# Fitting a nanobody to bacterial thioredoxin

The surface in question surrounds the Trp-Cys-Gly-Pro-Cys motif of bacterial thioredoxin, the site the protein uses to reduce disulfides. The binder, a nanobody, covers part of this motif, the helix running out of it, and a neighbouring loop and helix end.

Target sequence: MKPIELKEATFADQIAKGVTLVDFWAAWCGPCKMQGPILDALAADLGDAVTIGKINVDDEAALAGRFNIRSIPTLAIFKDGQLADISVGLQSKEALRAKIDAILQ

Starting nanobody: EVQLVESGGGVVQPGGSLRLSCAASGFTFSSYFTAWYRQAAGIERELIASIDSDGTTFYVDSVKGRFTISRDNSENTMYLQMNSLRAEDTGLYYCARRADRKDEKDYWGQGTLVTVSS

Modelled complex:
């Protein structure tokens, strides 16, 4: 399943059920460009087990503000609508997989 | 003024080792996302390793287990230890400070050449 774009209007519905990994990013962000391919690979590995969403902080300032996003990339994991984990900075596929596996248990 | 100066490149046989250094002025490594990039002839620069402000490291698959990124904050120097070098590791190696916060700029060094030849 490919990562999906999240916006304020769709955010609550998209994270309401199951596990959703959210990538806060922007076009000017160097490390964010490296995070993208990592998330594509993770999505391929996990299939339907996890939804992966992306939020462009320049387009969705209200969402970025709600979660106090100060530097990017920031990767947040929600389980059934509740924030389960948040990590700042470029994250490896293995690190994200371990966090998701722990949340799915 | 922010400057990054790479050193330590050279010619080495396959299986050999090199350590690259990146000396910084105008900032401290511990406050920024910094990385090593590699550029082979005819190819865009590619990320090979990074170290974040909290010390978290990242490596691309092609160098995992062979390369180690580190920094010495007292010397304000970032390093790349390259072991088990291969011909495909040949290229111009750059250190960089990459923007991860709004209104920051990217900064690049001049590059240091690594040649792995049989």
């Amino acid at each position: 399943m490919k990562p999906i774009e999240l916006k304020e209007a769709t955010f609550a519905d998209q994270i309401a059920k199951g596990v959703t990994l959210v990538d806060f990013w922007a076009a000017w962000c160097g490390p964010c460009k490296m995070q993208g391919p990592i998330l594509d690979a993770l999505a391929a590995d996990l299939g339907d087990a996890v939804t992966i969403g992306k939020i462009n902080v320049d387009d969705e300032a209200a969402l970025a503000g709600r979660f106090n996003i100060r530097s990017i990339p920031t990767l947040a994991i929600f389980k059934d609508g509740q924030l389960a984990d948040i990590s700042v900075g470029l994250q490896s596929k293995e690190a994200l997989r371990a966090k998701i596996d722990a949340i799915l248990q | 003024e922010v400057q990054l100066v790479e050193s330590g490149g050279g010619v080495v046989q396959p299986g050999g080792s090199l350590r690259l250094s990146c000396a910084a002025s105008g900032f401290t490594f511990s406050s920024y996302f910094t990385a090593w990039y590699r550029q082979a002839a005819g190819i865009e620069r590619e990320l090979i390793a990074s170290i974040d402000s909290d010390g978290t490291t990242f490596y691309v698959d092609s160098v995992k287990g062979r390369f180690t990124i580190s920094r010495d904050n007292s010397e304000n120097t970032m390093y790349l230890q390259m072991n088990s070098l291969r011909a495909e590791d040949t290229g111009l190696y750059y250190c960089a400070r990459r923007a991860d916060r709004k209104d920051e700029k990217d900064y690049w060094g001049q590059g240091t050449l690594v040649t792995v030849s049989s």

Residues are numbered sequentially along each chain, with no antibody numbering scheme. All structures and changes in binding here come from computation, not measurement. Each design is built on the best one so far, the incumbent, and compared with it.

## 1. K102E

According to the prediction, the K102E variant binds worse than the starting design, which remains the incumbent. In CDR3, Lys102 lies against the target's Trp28; with glutamate, the binder cannot be reliably placed. An aromatic ring generally suits a long, positive side chain better than a carboxylate, which may explain the loss.

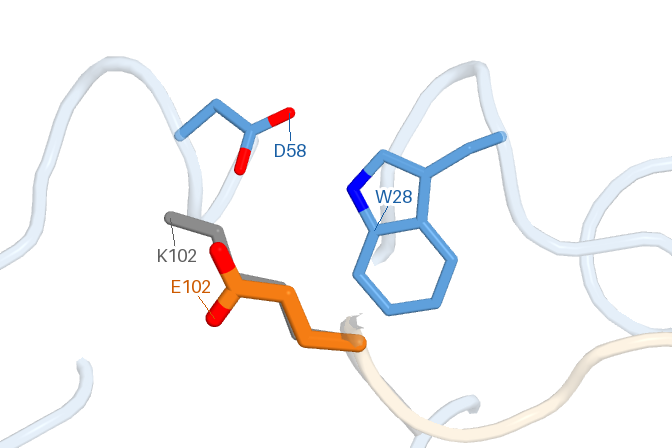
K102E beside target Trp28 and Asp58, with the old side chain gray, the new one orange and target residues blue. These views use one predicted model apiece and draw its polar contacts as dashes; some don't hold up in repeat predictions, and the text doesn't count them.

## 2. F58T

The binder is changed by F58T, and predicted binding is impaired. Phe58 of CDR2 rests on target Ile38, Leu90 and Ser92. The smaller threonine may cover this largely nonpolar patch less well, though its complex is too uncertain to tell.

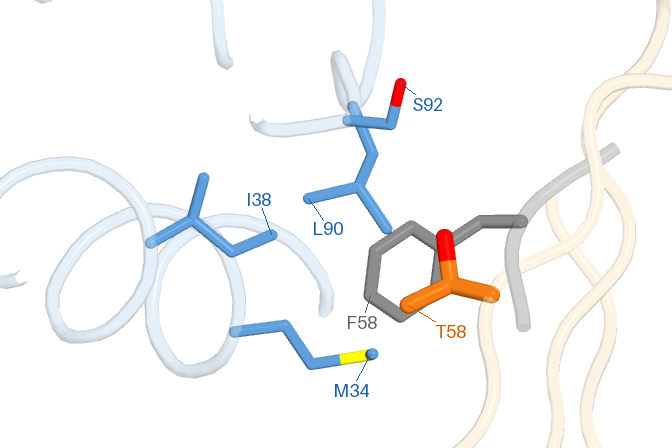
F58T with target Met34, Ile38, Leu90 and Ser92.

## 3. R98Q

In predicted binding, R98Q is a large improvement, and it becomes the incumbent. Arg98 of CDR3 touches target Gly30 but holds its positive charge near target Lys33. Neutral glutamine keeps the contact and plausibly relieves the repulsion.

The binder also shifts: its Phe33, Leu47 and Phe58 gain contacts with target Gly30, Lys33 and Met34, respectively. It gives up contacts with target Ile38 and Ser71 and a backbone hydrogen bond to Ile72.

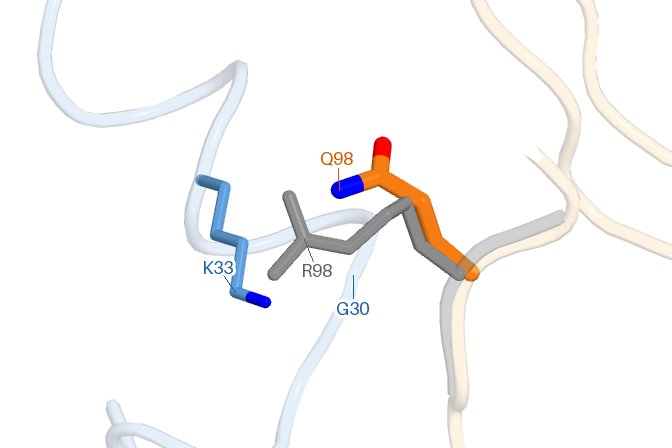
R98Q near target Gly30 and Lys33, with the old binder laid onto the new pose.

## 4. A99S

The A99S variant is predicted to bind worse than the incumbent. Ala99 of CDR3 makes a backbone-to-backbone hydrogen bond with target Gly30. Serine preserves it, and binder Phe58 additionally reaches target Gln91, so the contacts do not explain the decline.

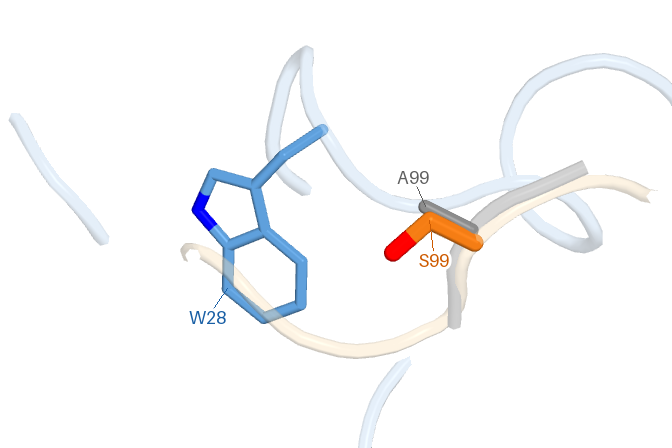
A99S beside target Trp28.

## 5. A99M

The replacement is A99M, and what follows is a large computed impairment. Where Ala99 bonds to the backbone of target Gly30, methionine yields no dependable arrangement. With the two backbones so close, a long side chain may lack room.

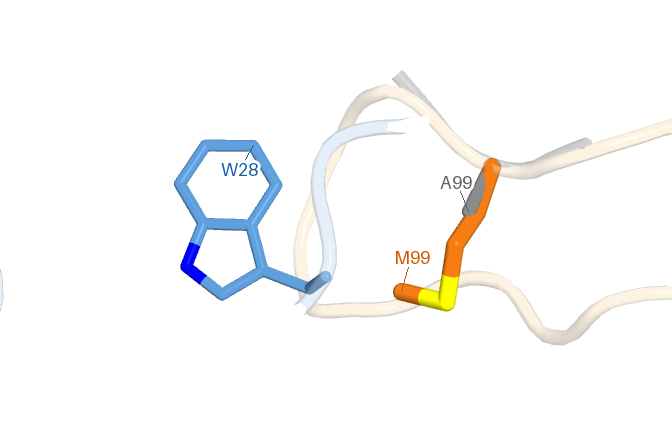
A99M near target Trp28, with the variant laid onto the earlier design's pose.

## 6. F58I

In modelled binding, F58I is a large step backward. Isoleucine retains the contacts of Phe58 with target Met34, Leu90 and Ser92 and adds Ile38, while binder Asp100 regains its backbone bond to target Ile72. However, binder Phe33, Leu47 and Val60 lose target Gly30, Lys33 and Pro37, respectively. The branched side chain may disturb the seating along that helix.

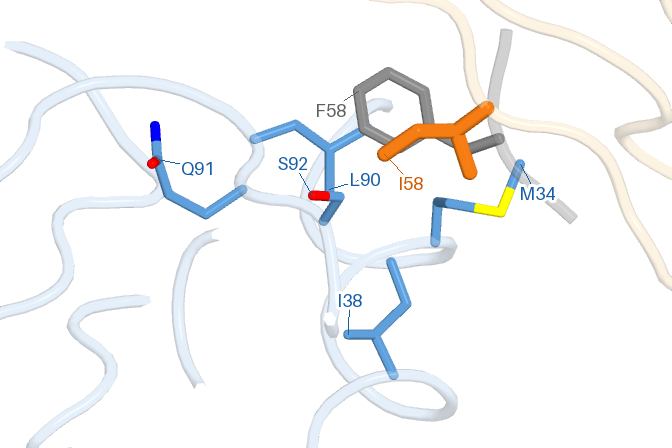
F58I among target Met34, Ile38, Leu90, Gln91 and Ser92.

## 7. D100S

According to the prediction, D100S binds worse than the incumbent. Asp100 of CDR3 sits against target Pro31. In a shifted pose, serine instead hydrogen-bonds to target Ser71 and, through its backbone, to Ile72. Other binder residues gain contacts with target Trp28, Pro31 and Ile38, but the same helix contacts disappear as with F58I. The new bonds apparently do not compensate.

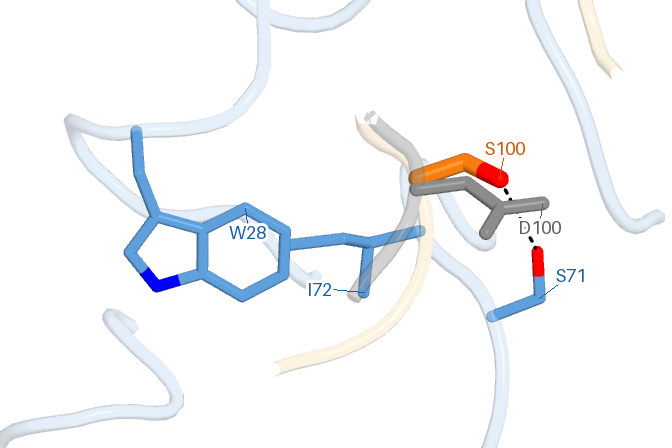
D100S with target Trp28, Ser71 and Ile72, the old binder laid onto the new pose.

## 8. A99L

The binder receives A99L, and predicted binding falls sharply. No trustworthy complex emerges, so the backbone bond to target Gly30 cannot be confirmed. Like methionine, leucine is probably too bulky here.

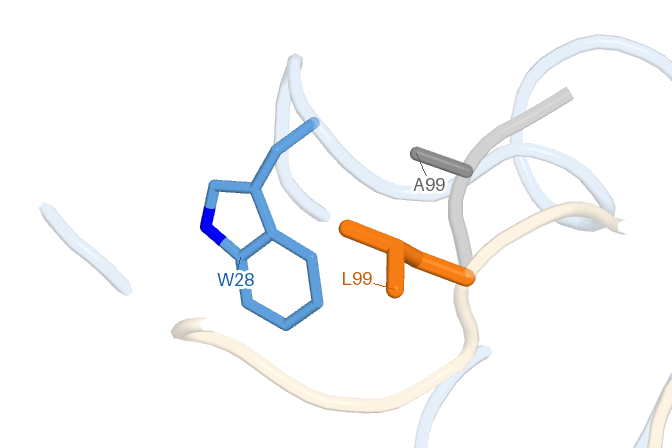
A99L beside target Trp28.

## 9. T56N

For computed binding, T56N is a major setback. Thr56 of CDR2 has no steady target contact, and asparagine only grazes target Val88. The binder shifts, recovering the contacts with target Ile38, Ser71 and Ile72 that R98Q gave up and losing those it gained. This suggests that the seating along the helix matters more.

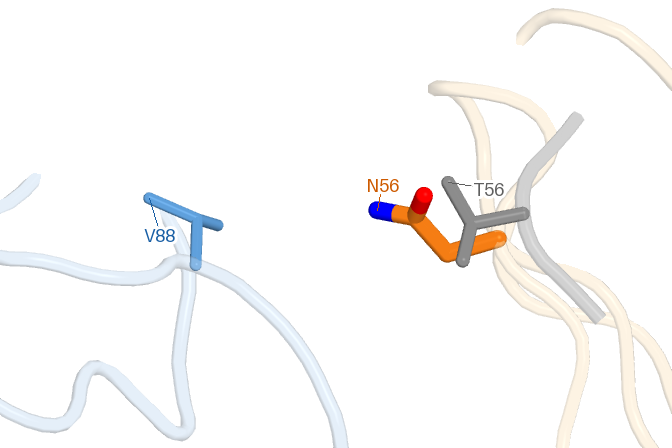
T56N near target Val88, with the old binder laid onto the new pose.

## 10. D100E

The D100E variant is predicted to bind better than the incumbent and is carried forward. Glutamate lies against target Pro31 just as aspartate does. Its extra methylene may let the same charge sit more comfortably, but the contacts show no clear cause.

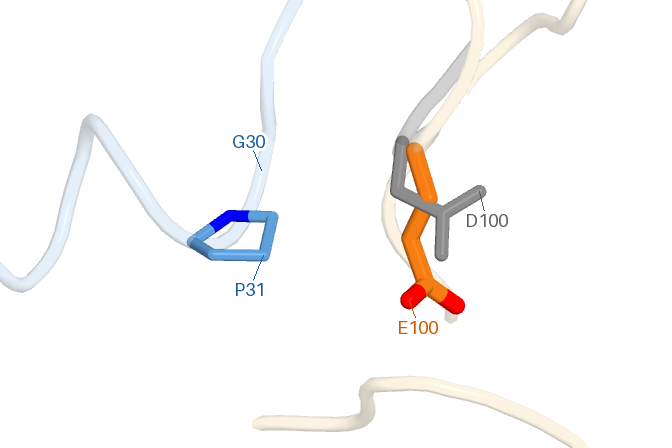
D100E beside target Gly30 and Pro31.

## 11. F58S/Q98L

The binder is changed by F58S/Q98L, and modelled binding is enhanced, so both replacements join D100E in the incumbent. Ser58 keeps the contact with target Met34 but gives up Leu90, Gln91 and Ser92. Leu98, like glutamine, rests on target Gly30. A nonpolar side chain may suit the exposed backbone of a glycine, but neither replacement is tested alone, so neither can take the credit.

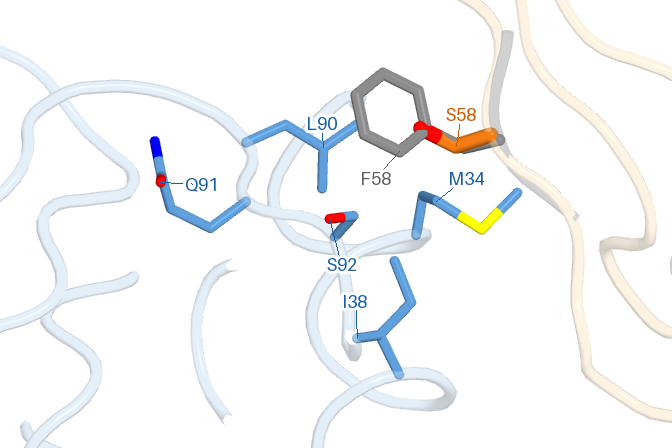
F58S with target Met34, Ile38, Leu90, Gln91 and Ser92.

## 12. S50G

In predicted binding, S50G is a large step backward. Ser50 of CDR2 brushes target Met34 and Leu90, while glycine keeps only the faint Met34 contact. So small a difference hardly explains the loss; added backbone flexibility may contribute.

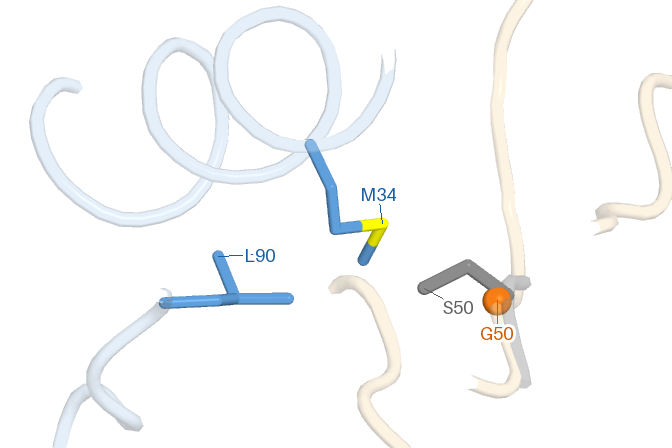
S50G near target Met34 and Leu90.

## 13. F33Y/D106R

According to the prediction, F33Y/D106R binds far worse than the incumbent. Phe33 of CDR1 covers target Gly30, Pro31 and Leu90, and Asp106 of CDR3 forms a salt bridge with target Lys33. The variant has no reliable placement. A hydroxyl on a nonpolar patch, a positive charge facing lysine, or both could be responsible.

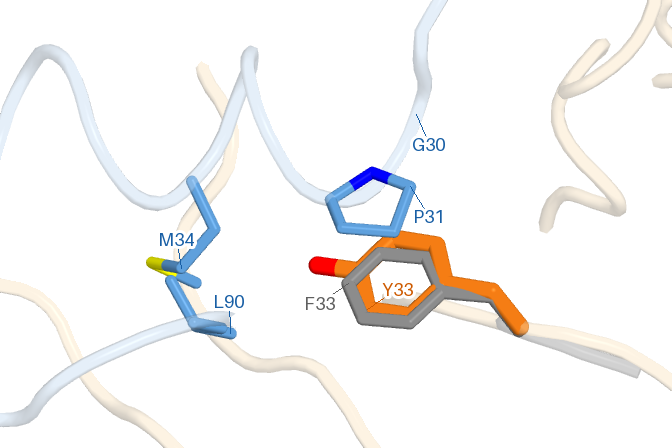
F33Y with target Gly30, Pro31, Met34 and Leu90, the variant laid onto the earlier design's pose.

## 14. S50Y/K102M

The replacements are S50Y/K102M, and a severe predicted impairment follows. In the incumbent, Ser50 lightly touches target Met34 and Leu90, while Lys102 lies on target Trp28 and forms a salt bridge with Asp58. The variant's contacts are uncertain. Tyrosine may crowd the interface and methionine cannot make the bridge, but their effects are inseparable here.

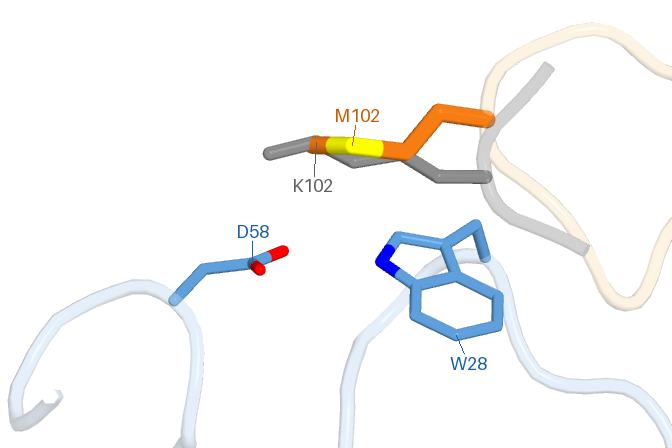
K102M near target Trp28 and Asp58, with the variant laid onto the earlier design's pose.

## 15. F33N

In computed binding, F33N falls far behind the incumbent. The binder loses the ring that covers target Gly30, Pro31 and Leu90, and finds no well-defined position. Small, polar asparagine is probably a poor substitute on this nonpolar surface.

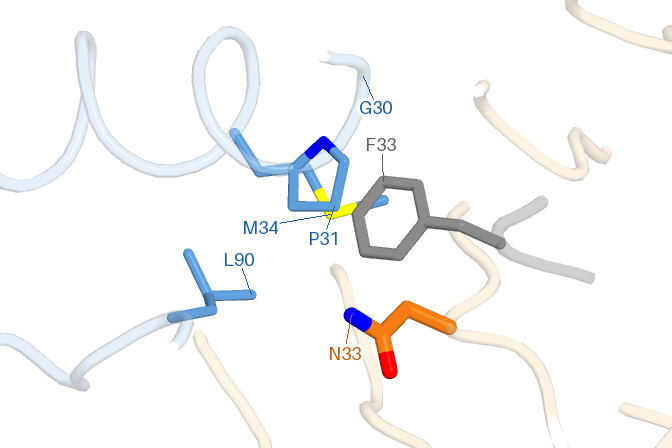
F33N with target Gly30, Pro31, Met34 and Leu90.

## 16. A99N

The A99N variant is expected to bind far worse than the incumbent. Asparagine keeps the backbone bond to target Gly30, touches target Trp28 and hydrogen-bonds to its backbone. These gains do not explain the result, but every larger residue tried at position 99 loses to alanine, which suggests a tight space.

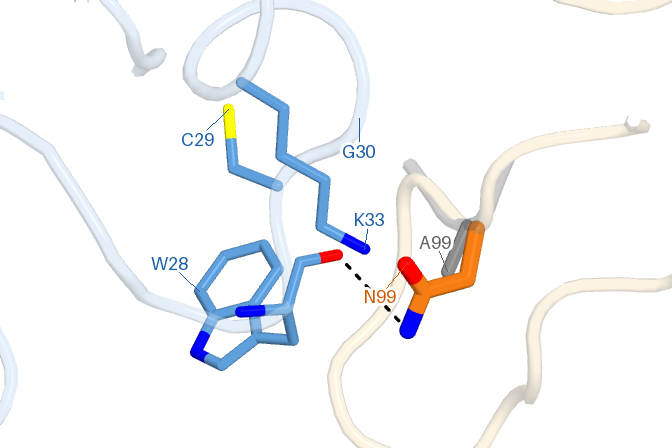
A99N among target Trp28, Cys29, Gly30 and Lys33.

## 17. K102Y

The binder is changed by K102Y, and predicted binding is greatly impaired. Tyrosine could in principle stack on target Trp28, but it cannot replace lysine's salt bridge to target Asp58, and no convincing complex appears. Together with K102E, this points to a need for positive charge.

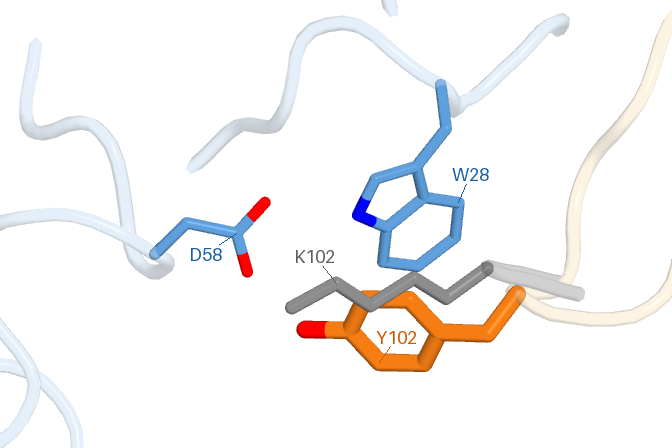
K102Y near target Trp28 and Asp58, with the variant laid onto the earlier design's pose.

## 18. Y59I/K102Y

In modelled binding, Y59I/K102Y is a large step backward. Tyr59 of CDR2 only skims target Met34 and Ile38, while Lys102 engages target Trp28 and Asp58. The variant cannot be placed with confidence. Since K102Y is damaging alone, the effect of Y59I remains unknown.

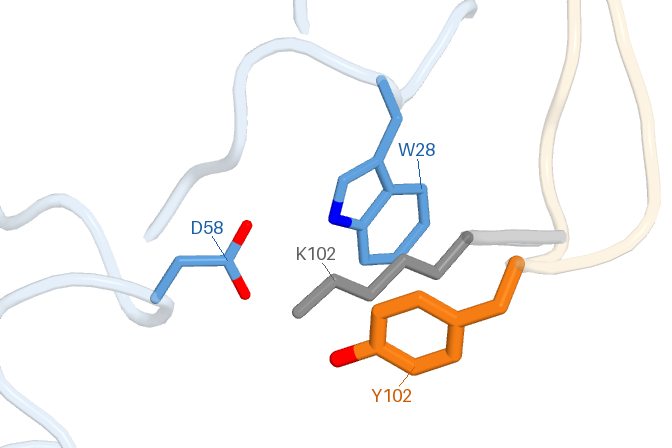
K102Y near target Trp28 and Asp58, with the double variant laid onto the earlier design's pose.

## The resulting nanobody

The best design overall is design 11, which carries F58S/R98L/D100E relative to the start and is predicted to bind far better, with a confidently modelled interface.

Final sequence: EVQLVESGGGVVQPGGSLRLSCAASGFTFSSYFTAWYRQAAGIERELIASIDSDGTTSYVDSVKGRFTISRDNSENTMYLQMNSLRAEDTGLYYCARLAERKDEKDYWGQGTLVTVSS

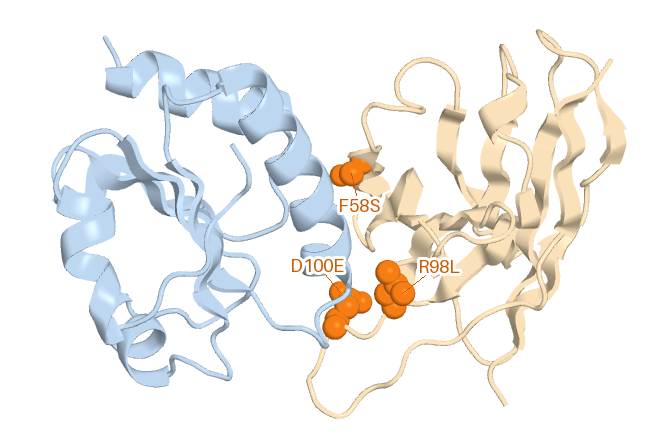
The whole final complex, with the target pale blue, the binder pale orange and side chains that differ from the start as orange spheres.

## What this target wants from a binder

The predictions favor nonpolar cover along the target helix from Gly30 to Pro37. Binder Phe33 covers target Gly30, Pro31 and nearby Leu90, while framework Leu47 meets target Lys33 and Met34, and framework Val60 meets Pro37. Binder position 98 does better uncharged, and position 99 does best as alanine, its backbone bonded to target Gly30.

Around this core, the predictions favor complementary charges. Binder Lys102 pairs with target Asp58 while lying on Trp28, and binder Asp106 pairs with target Lys33. Framework Asp61 and Lys64, never varied, pair with target Lys93 and Glu94. Glutamate is the preferred residue tried at binder position 100. Serine at 58 is supported only alongside Leu98, whereas threonine and isoleucine there each lose to phenylalanine.

The predictions argue against positive charge near target Lys33, bulk at binder position 99, and the tested replacements of binder Phe33, Ser50, Thr56 and Lys102. They also give no reward for hydrogen bonds to target Ser71 or Ile72 that come at the expense of contact with the helix.